The target is the C-terminal domain of an HTH-type transcriptional repressor, KstR2, from a candidate bacterial phylum. Repressors of this kind generally use this domain for pairing and ligand sensing rather than for gripping DNA.

Target sequence: MSLGATYQAKRAEVAGRFAALIQGCLDEAVAEGSIAALDTRVATLAWLGAVNEVVIQWLHGGIDDLRGTIPALTRLLLRSIGA

The binder is a 69-residue minibinder built from three helices.

Starting binder sequence: MSRLERRRRRYAELTPGVKSRALRAAVDLIGEALDSIAEAVEEDGGVDLYDVLEPVIERFIERRAREAA

The predicted pose of the binder on its target:
Amino acid sequence: MSLGATYQAKRAEVAGRFAALIQGCLDEAVAEGSIAALDTRVATLAWLGAVNEVVIQWLHGGIDDLRGTIPALTRLLLRSIGA
Amino acid sequence: MSRLERRRRRYAELTPGVKSRALRAAVDLIGEALDSIAEAVEEDGGVDLYDVLEPVIERFIERRAREAA
Repeated sequence: MSLGATYQAKRAEVAGRFAALIQGCLDEAVAEGSIAALDTRVATLAWLGAVNEVVIQWLHGGIDDLRGTIPALTRLLLRSIGA
Repeated sequence: MSRLERRRRRYAELTPGVKSRALRAAVDLIGEALDSIAEAVEEDGGVDLYDVLEPVIERFIERRAREAA
């Protein structure tokens, strides 16, 4: 039981680290003036929500080719923040 | 040319005109994560986010540290 809880805590930690790295990049882009100021926490959540949904649909057979989605997905993500 | 370099070239073409190193880094991180997830499922029949994402995160941190130095 405790071993399983420790493993789940590590998975949550890794997911949180990934989100923090994305948010850090967005904060940096705002600070340097590359994009207009926006709520980077919300933007990060929206980005990762979109990415996660694409992965889920791929795992469940709704998408045939995960790698093939990367061009369109990343373009949409950048446009969503004015890039 | 390494697999990472080929991957970076492909994704650079997807963001023409994006000059921000931070935004390119974010797109690269997401692309590398998705590619690594796809690879894990193809090779292992499943994905464990800890095992897949930790190396991606560590490489990203090292790359950003080198750029800041």

The site was mostly helical and greasy. Target F18, L21, I22 and C25 lined one helix, W47, V51, V55 and W58 a second, and L66, I70, T74 and L78 a third. Charge sat around this surface: target R67 near the middle helix of the binder, target E28 and R17 near its last helix. In the starting model, binder L29, L34, I57, F60 and I61 covered much of the greasy surface, D35 and E42 paired with target R67, and R64 paired with target E28.

Every structure and every binding outcome here was computed; none was measured in an experiment. Each variant was compared with the baseline, the best design so far, and replaced it only if it was predicted to bind better. Otherwise its changes were dropped.

## Variant 1: E32D + E39D

Both changes shortened an acid on the binder's middle helix. E32 had no steady target contact, and E39 only grazed target R67.

Here's what E32D + E39D did to this binder: it raised predicted affinity. D39 now formed a salt bridge with target R67, while A38 let go of target W58. Opposite charges attract, so the new pair probably helped, though E32D came along with it. Both changes entered the baseline.

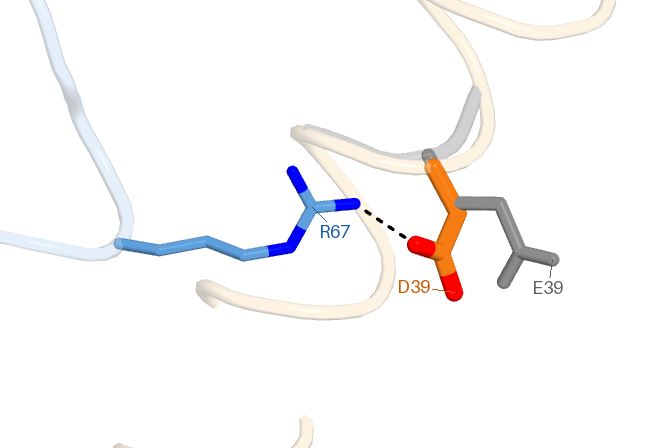
E39D, with the old side chain in gray, the new one in orange and target R67 in blue. Only one of the repeated predictions is pictured each time, with dashes for its possible hydrogen bonds; a bond that most other predictions lack is treated as absent in the text.

## Variant 2: E42Y + Y50L

E42, on the middle helix, held a salt bridge with target R67. Y50, on the last helix, lay against target K10 and V14.

What happened to predicted binding with E42Y + Y50L was that it went down a long way. Y42 found no steady partner, whereas L50 touched target Y7, K10, R11 and V14. The extra contacts at 50 did not rescue the variant; losing the negative charge opposite R67 is the likelier cause. The baseline stood.

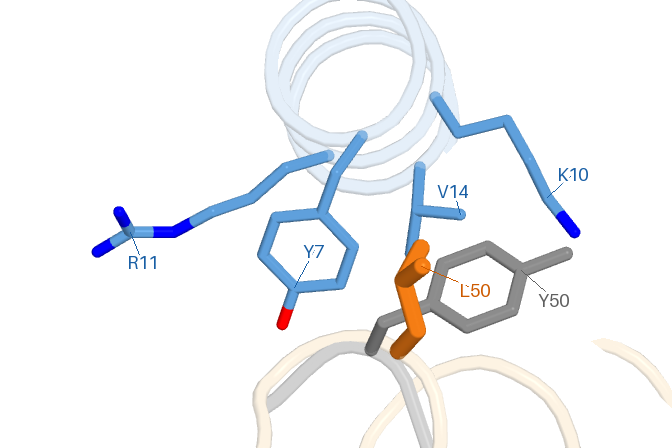
Y50L, drawn with target Y7, K10, R11 and V14.

## Variant 3: A25R + V56I

A25, on the middle helix, lightly met target C25. V56, on the last helix, lightly met target F18.

Evaluated next was A25R + V56I. This binder was predicted to bind about as strongly as the baseline. R25 gained a salt bridge with target E28, and I56 behaved like V56. Nearby, T15 lost target L78 and A22 traded target C25 for A29. Perhaps the new charge pair was offset by these small losses. Neither change was kept.

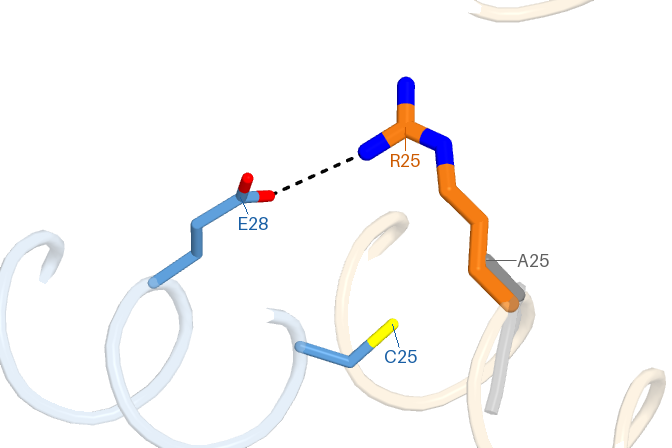
A25R, drawn with target C25 and E28.

## Variant 4: L34V + E54V

L34, on the middle helix, covered target L66 and I70. E54, on the last helix, formed a salt bridge with target R17.

Modeling suggested that, upon L34V + E54V, the binder roughly retained its affinity for the target. V34 kept both greasy contacts, and V54 only brushed target V14 and R17. Valine is still greasy, which may be why position 34 tolerated it. The E54 salt bridge seemed to matter little, unless L34V hid its loss. The baseline was unchanged.

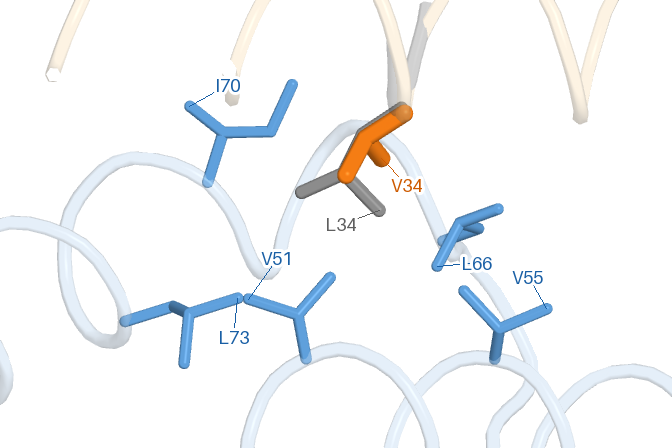
L34V, drawn with target V51, V55, L66, I70 and L73.

## Variant 5: A33K + I57F

A33, on the middle helix, touched target F18. I57, on the last helix, sat among target R17, F18 and L21.

Predicted binding affinity following A33K + I57F turned out far lower. The whole pose shifted: K33 still met F18, but F57 had no steady contact, and F60 lost target L21 and C25. A bulky ring may not fit where isoleucine did, though a charged lysine against F18 could also have hurt. The pair cannot separate them, and both were dropped.

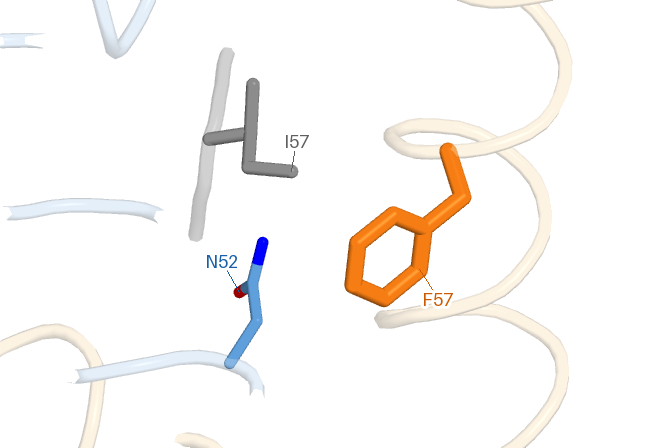
I57F, with the old binder laid onto the new pose and target N52 drawn.

## Variant 6: V41T + D48Q

V41, near the end of the middle helix, rested on target W58. D48, in the following loop, hydrogen-bonded to target Y7 and lay against it.

Here's what V41T + D48Q did to this binder: it lowered predicted affinity sharply. Yet T41 still met W58, and Q48 kept both interactions with Y7. The contacts do not account for so large a drop; threonine's polar group against a greasy ring is at most a partial explanation. The baseline stayed put.

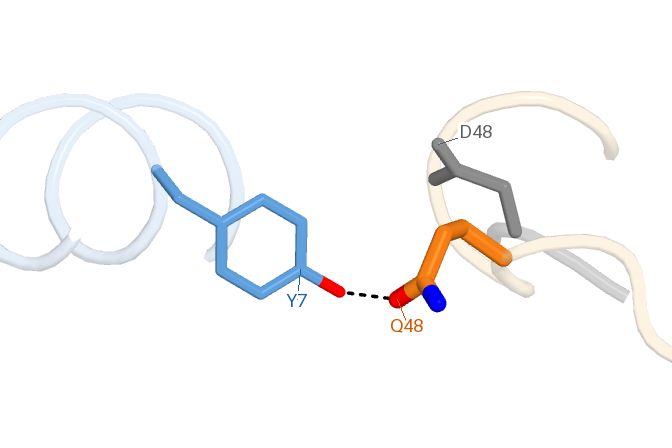
D48Q, drawn with target Y7.

## Variant 7: L23Y + D39G

L23, early in the middle helix, touched target A29. D39 held the salt bridge with target R67 that had arrived with the first variant.

What happened to predicted binding with L23Y + D39G was that it went down. Y23 spread over target A29, S34, I35, L78, I81 and A83, but G39 merely skimmed R67. Y11 and L14 also lost contacts with target I70 and P71. Removing the acid beside R67 probably cost more than the tyrosine's reach returned. The pair was discarded.

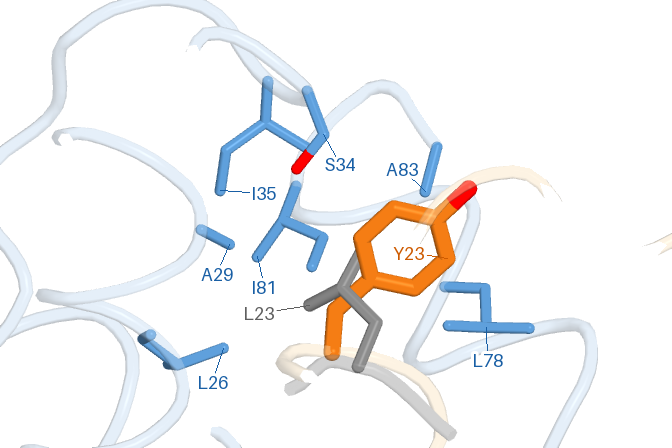
L23Y, drawn with target L26, A29, S34, I35, L78, I81 and A83.

## Variant 8: P16A + D32E

P16, in the loop after the first helix, had no steady target contact, nor did D32. D32E undid one of the changes carried in the baseline.

Evaluated next was P16A + D32E. This binder was predicted to bind more weakly than the baseline. Neither new residue touched the target steadily. Elsewhere, D51 gained a salt bridge with target K10, while T15 lost target L78. The contacts give no clear reason; losing proline's stiffness in the loop is one possibility. D32 and P16 remained.

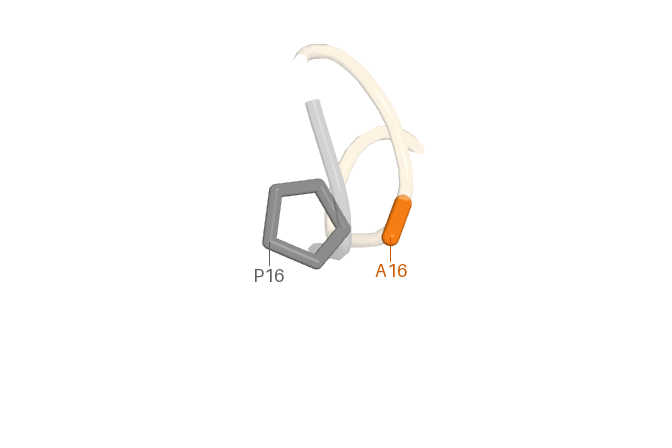
P16A, with no target residue close enough to be drawn.

## Variant 9: R7W + A22V

R7, on the first helix, sat near target R67, a pairing of like charges. A22, at the start of the middle helix, touched target C25 and E28.

Modeling suggested that, upon R7W + A22V, the binder lost affinity for the target. W7 had no steady contact, and V22 kept its partners and added target A29. T15 lost target L78. Removing the like-charge pair brought no visible gain, and the contacts leave the decline largely unexplained. The baseline held.

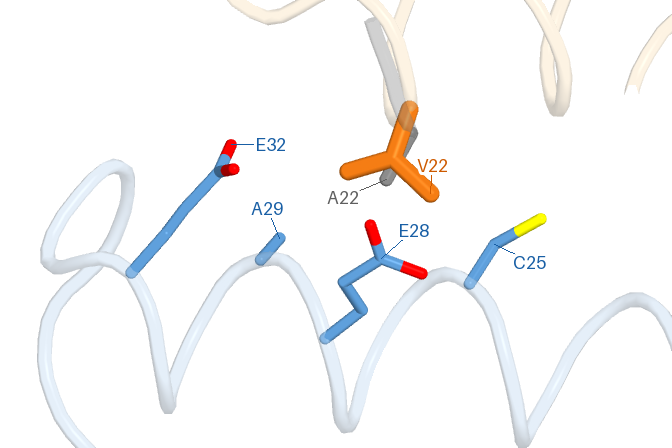
A22V, drawn with target C25, E28, A29 and E32.

## Variant 10: A38V + F60Y

A38, on the middle helix, lay against target R67. F60, on the last helix, covered target L21 and C25.

Predicted binding affinity following A38V + F60Y turned out lower. V38 reached target W58 and L66 as well as R67, and Y60 held L21 and C25. I37, however, lost L66. Tyrosine's hydroxyl may suit this greasy patch less well than plain phenylalanine, but A38V is not ruled out. Both were dropped.

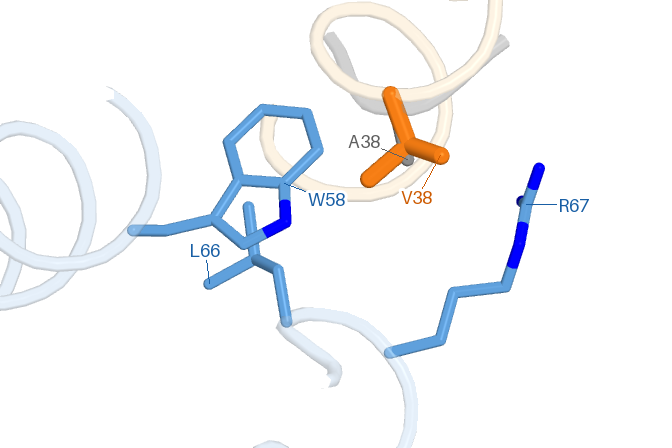
A38V, drawn with target W58, L66 and R67.

## Variant 11: Y50K + R64N

Y50 lay on target K10 and V14. R64, near the end of the last helix, formed a salt bridge with target E28.

Here's what Y50K + R64N did to this binder: it lowered predicted affinity. K50 kept the same two neighbors, but N64 had no steady contact. Charge offers a reasonable explanation at both positions: lysine sits poorly beside target K10, and asparagine cannot pair with E28 as arginine did. The baseline was not replaced.

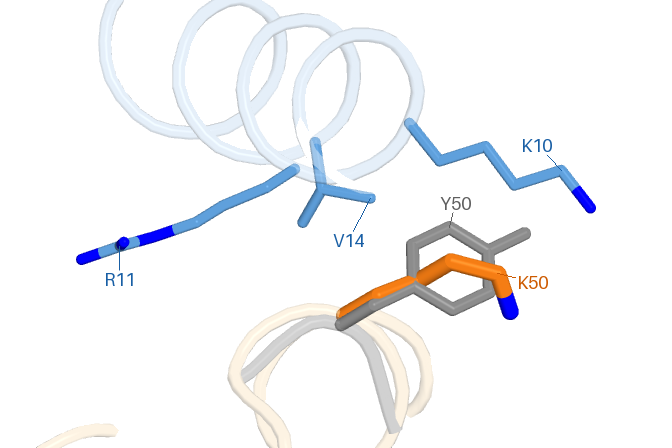
Y50K, drawn with target K10, R11 and V14.

## Variant 12: R10Y + I30V

R10, on the first helix, had no steady target contact. I30, on the middle helix, touched target I22 and W47.

What happened to predicted binding with R10Y + I30V was that it went up. Y10 only grazed target P71. V30 kept W47 and exchanged I22 for L77, while A22 gained target A29 and A26 gained W47. The slimmer valine may have let the helix settle closer, but R10Y shares the credit. Both changes joined the baseline.

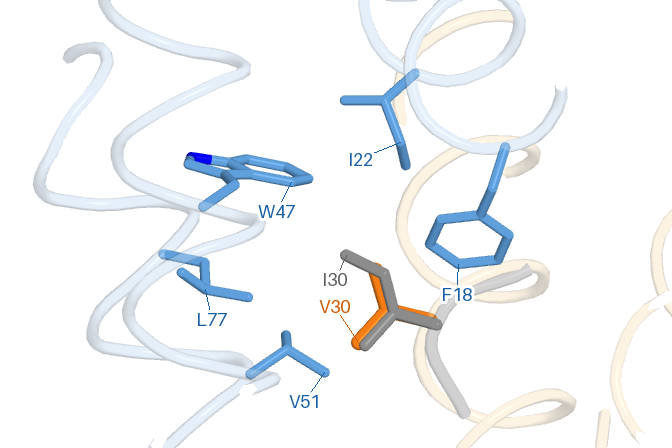
I30V, drawn with target F18, I22, W47, V51 and L77.

## Variant 13: G31M + L53Y

G31, on the middle helix, just met target I70. L53, on the last helix, rested on target V14.

Evaluated next was G31M + L53Y. This binder was predicted to bind far more weakly than the baseline. M31 covered target I70 and T74, and Y53 added target F18 to V14. But Y11 lost I70, T15 lost L78 and L29 lost I22. The added bulk probably crowded out neighboring contacts. G31 and L53 stayed.

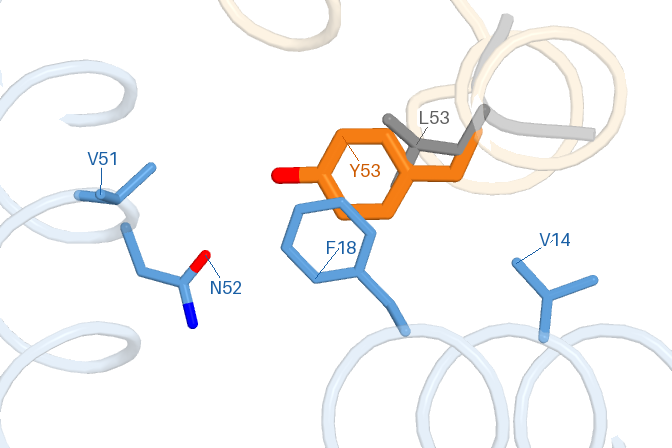
L53Y, drawn with target V14, F18, V51 and N52.

## Variant 14: L29F + G46E

L29, on the middle helix, touched target F18, L21 and I22. G46, in the loop before the last helix, had no steady contact.

Modeling suggested that, upon L29F + G46E, the binder lost affinity for the target. F29 kept all three partners, E46 found none, and A22 lost target A29. That small loss hardly explains the result; the larger ring may simply have fitted less well. The variant was set aside.

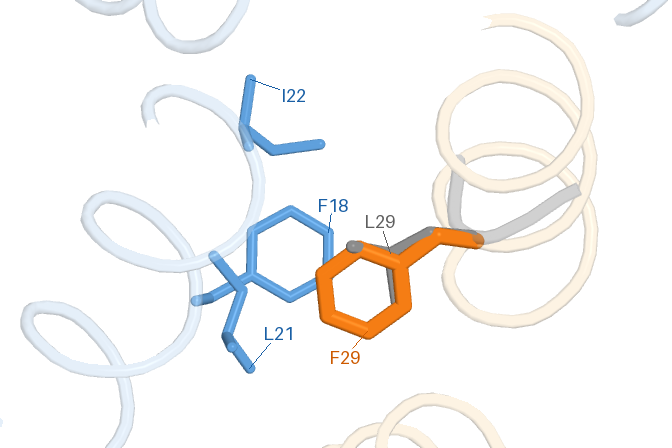
L29F, drawn with target F18, L21 and I22.

## Variant 15: E42W + I57L

E42 again paired with target R67, and I57 touched target R17, F18 and L21.

Predicted binding affinity following E42W + I57L turned out far lower. W42 moved onto target L59, giving up the salt bridge, while L57 kept all its partners. V41 also lost target W58. As with E42Y, an aromatic replaced the acid facing R67, which is the likeliest cost, though I57L was never tested alone. The baseline survived.

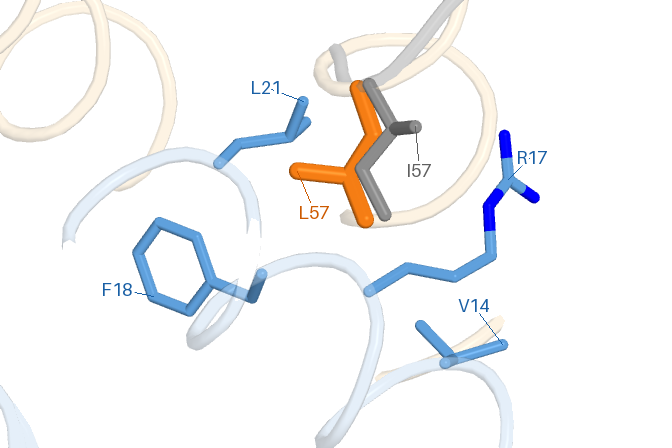
I57L, drawn with target V14, R17, F18 and L21.

## Variant 16: L23Q + A33P

L23 touched target A29, and A33 touched target F18, both from the middle helix.

Here's what L23Q + A33P did to this binder: it lowered predicted affinity by a large margin. Q23 made only fleeting contact with target L78, and P33 still met F18. On the first helix, Y10 took over target I70 from Y11, and L14 lost target P71. Proline disrupts helical hydrogen bonding, so A33P is a strong suspect. Neither change was kept.

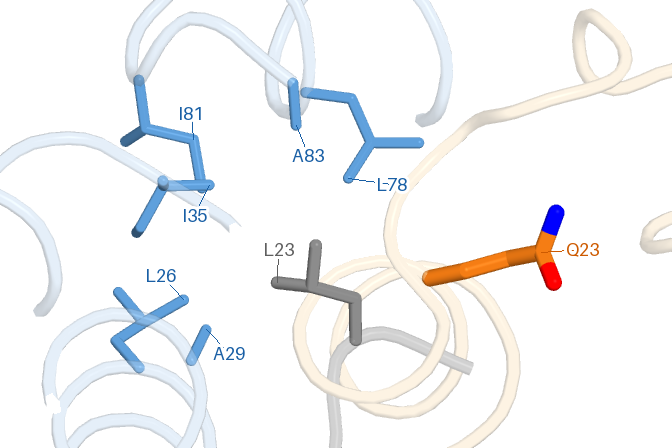
L23Q, drawn with target L26, A29, I35, L78, I81 and A83.

## Variant 17: V18L + L34M

V18, in the loop before the middle helix, touched target L78. L34 covered target L66 and I70.

What happened to predicted binding with V18L + L34M was that it went down. L18 kept L78, and M34 reached target V51 and L73 besides its old partners. I37 lost L66. More contact did not mean better predicted binding, and the contacts do not show why. The baseline remained.

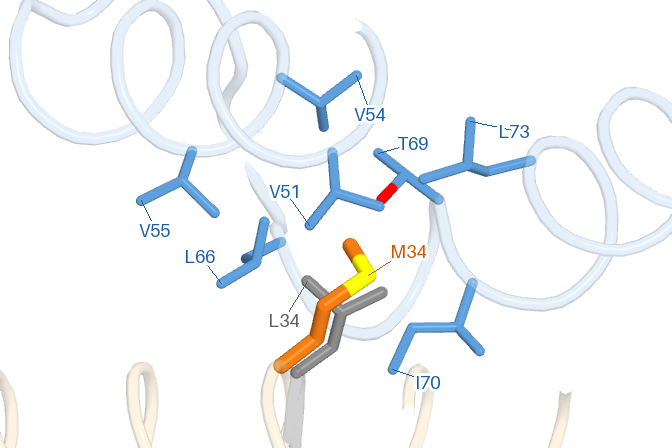
L34M, drawn with target V51, V54, V55, L66, T69, I70 and L73.

## Variant 18: L49E + F60Q

L49, at the start of the last helix, lay against target R11. F60 covered target L21 and C25.

Evaluated next was L49E + F60Q. This binder was predicted to bind far more weakly than the baseline. E49 left R11 and only skimmed target N52 and V55; Q60 kept just a trace of L21. A polar side chain suits that greasy patch poorly, a likely reason, although L49E may have contributed.

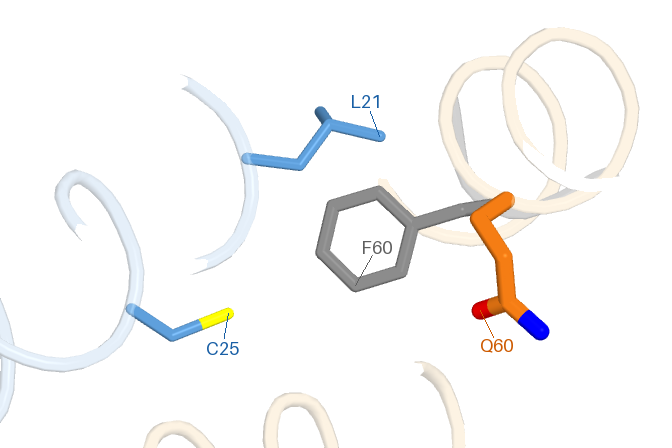
F60Q, drawn with target L21 and C25.

## The best design

The best design was the baseline set by R10Y + I30V. It carried E32D, E39D, R10Y and I30V, and was predicted to bind far better than the starting binder.

Final binder sequence: MSRLERRRRYYAELTPGVKSRALRAAVDLVGDALDSIADAVEEDGGVDLYDVLEPVIERFIERRAREAA

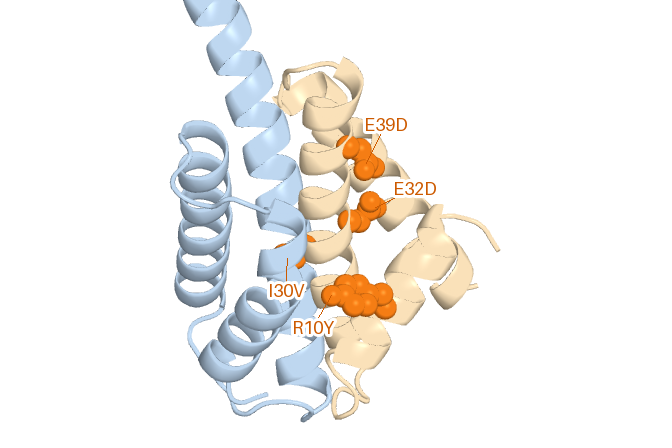
The whole final complex, with the target in pale blue, the binder in pale orange and the side chains that differ from the start as orange spheres.

## What this target wants from a binder

The predictions favored a greasy core framed by well-placed charge. Binder L29, A33, I57, F60 and I61 served target F18, L21 and their neighbors. Position 60 seemed to want a plain aromatic: both polar replacements came with losses, though never alone. At 57, isoleucine is the safe choice, since phenylalanine and leucine each appeared in a much weaker pair.

Around target R67, the predictions favored acids at binder 35, 39 and 42. Both aromatic swaps at 42 coincided with large losses, and glycine at 39 with a plain one. Not every salt bridge paid: gaining one at 25 or losing one at 54 left predicted binding about level. R64, facing target E28, is still worth keeping.

Along the middle helix, fit mattered more than contact count. Valine was favored at 30 and tolerated at 34, while pairs with bulkier residues at 23, 29, 31 or 34 fell despite kept or added contacts. The predictions advise against proline or lysine at 33, and against lysine at 50 beside target K10. Most of these lessons come from paired changes, so testing each change singly would be the natural next step.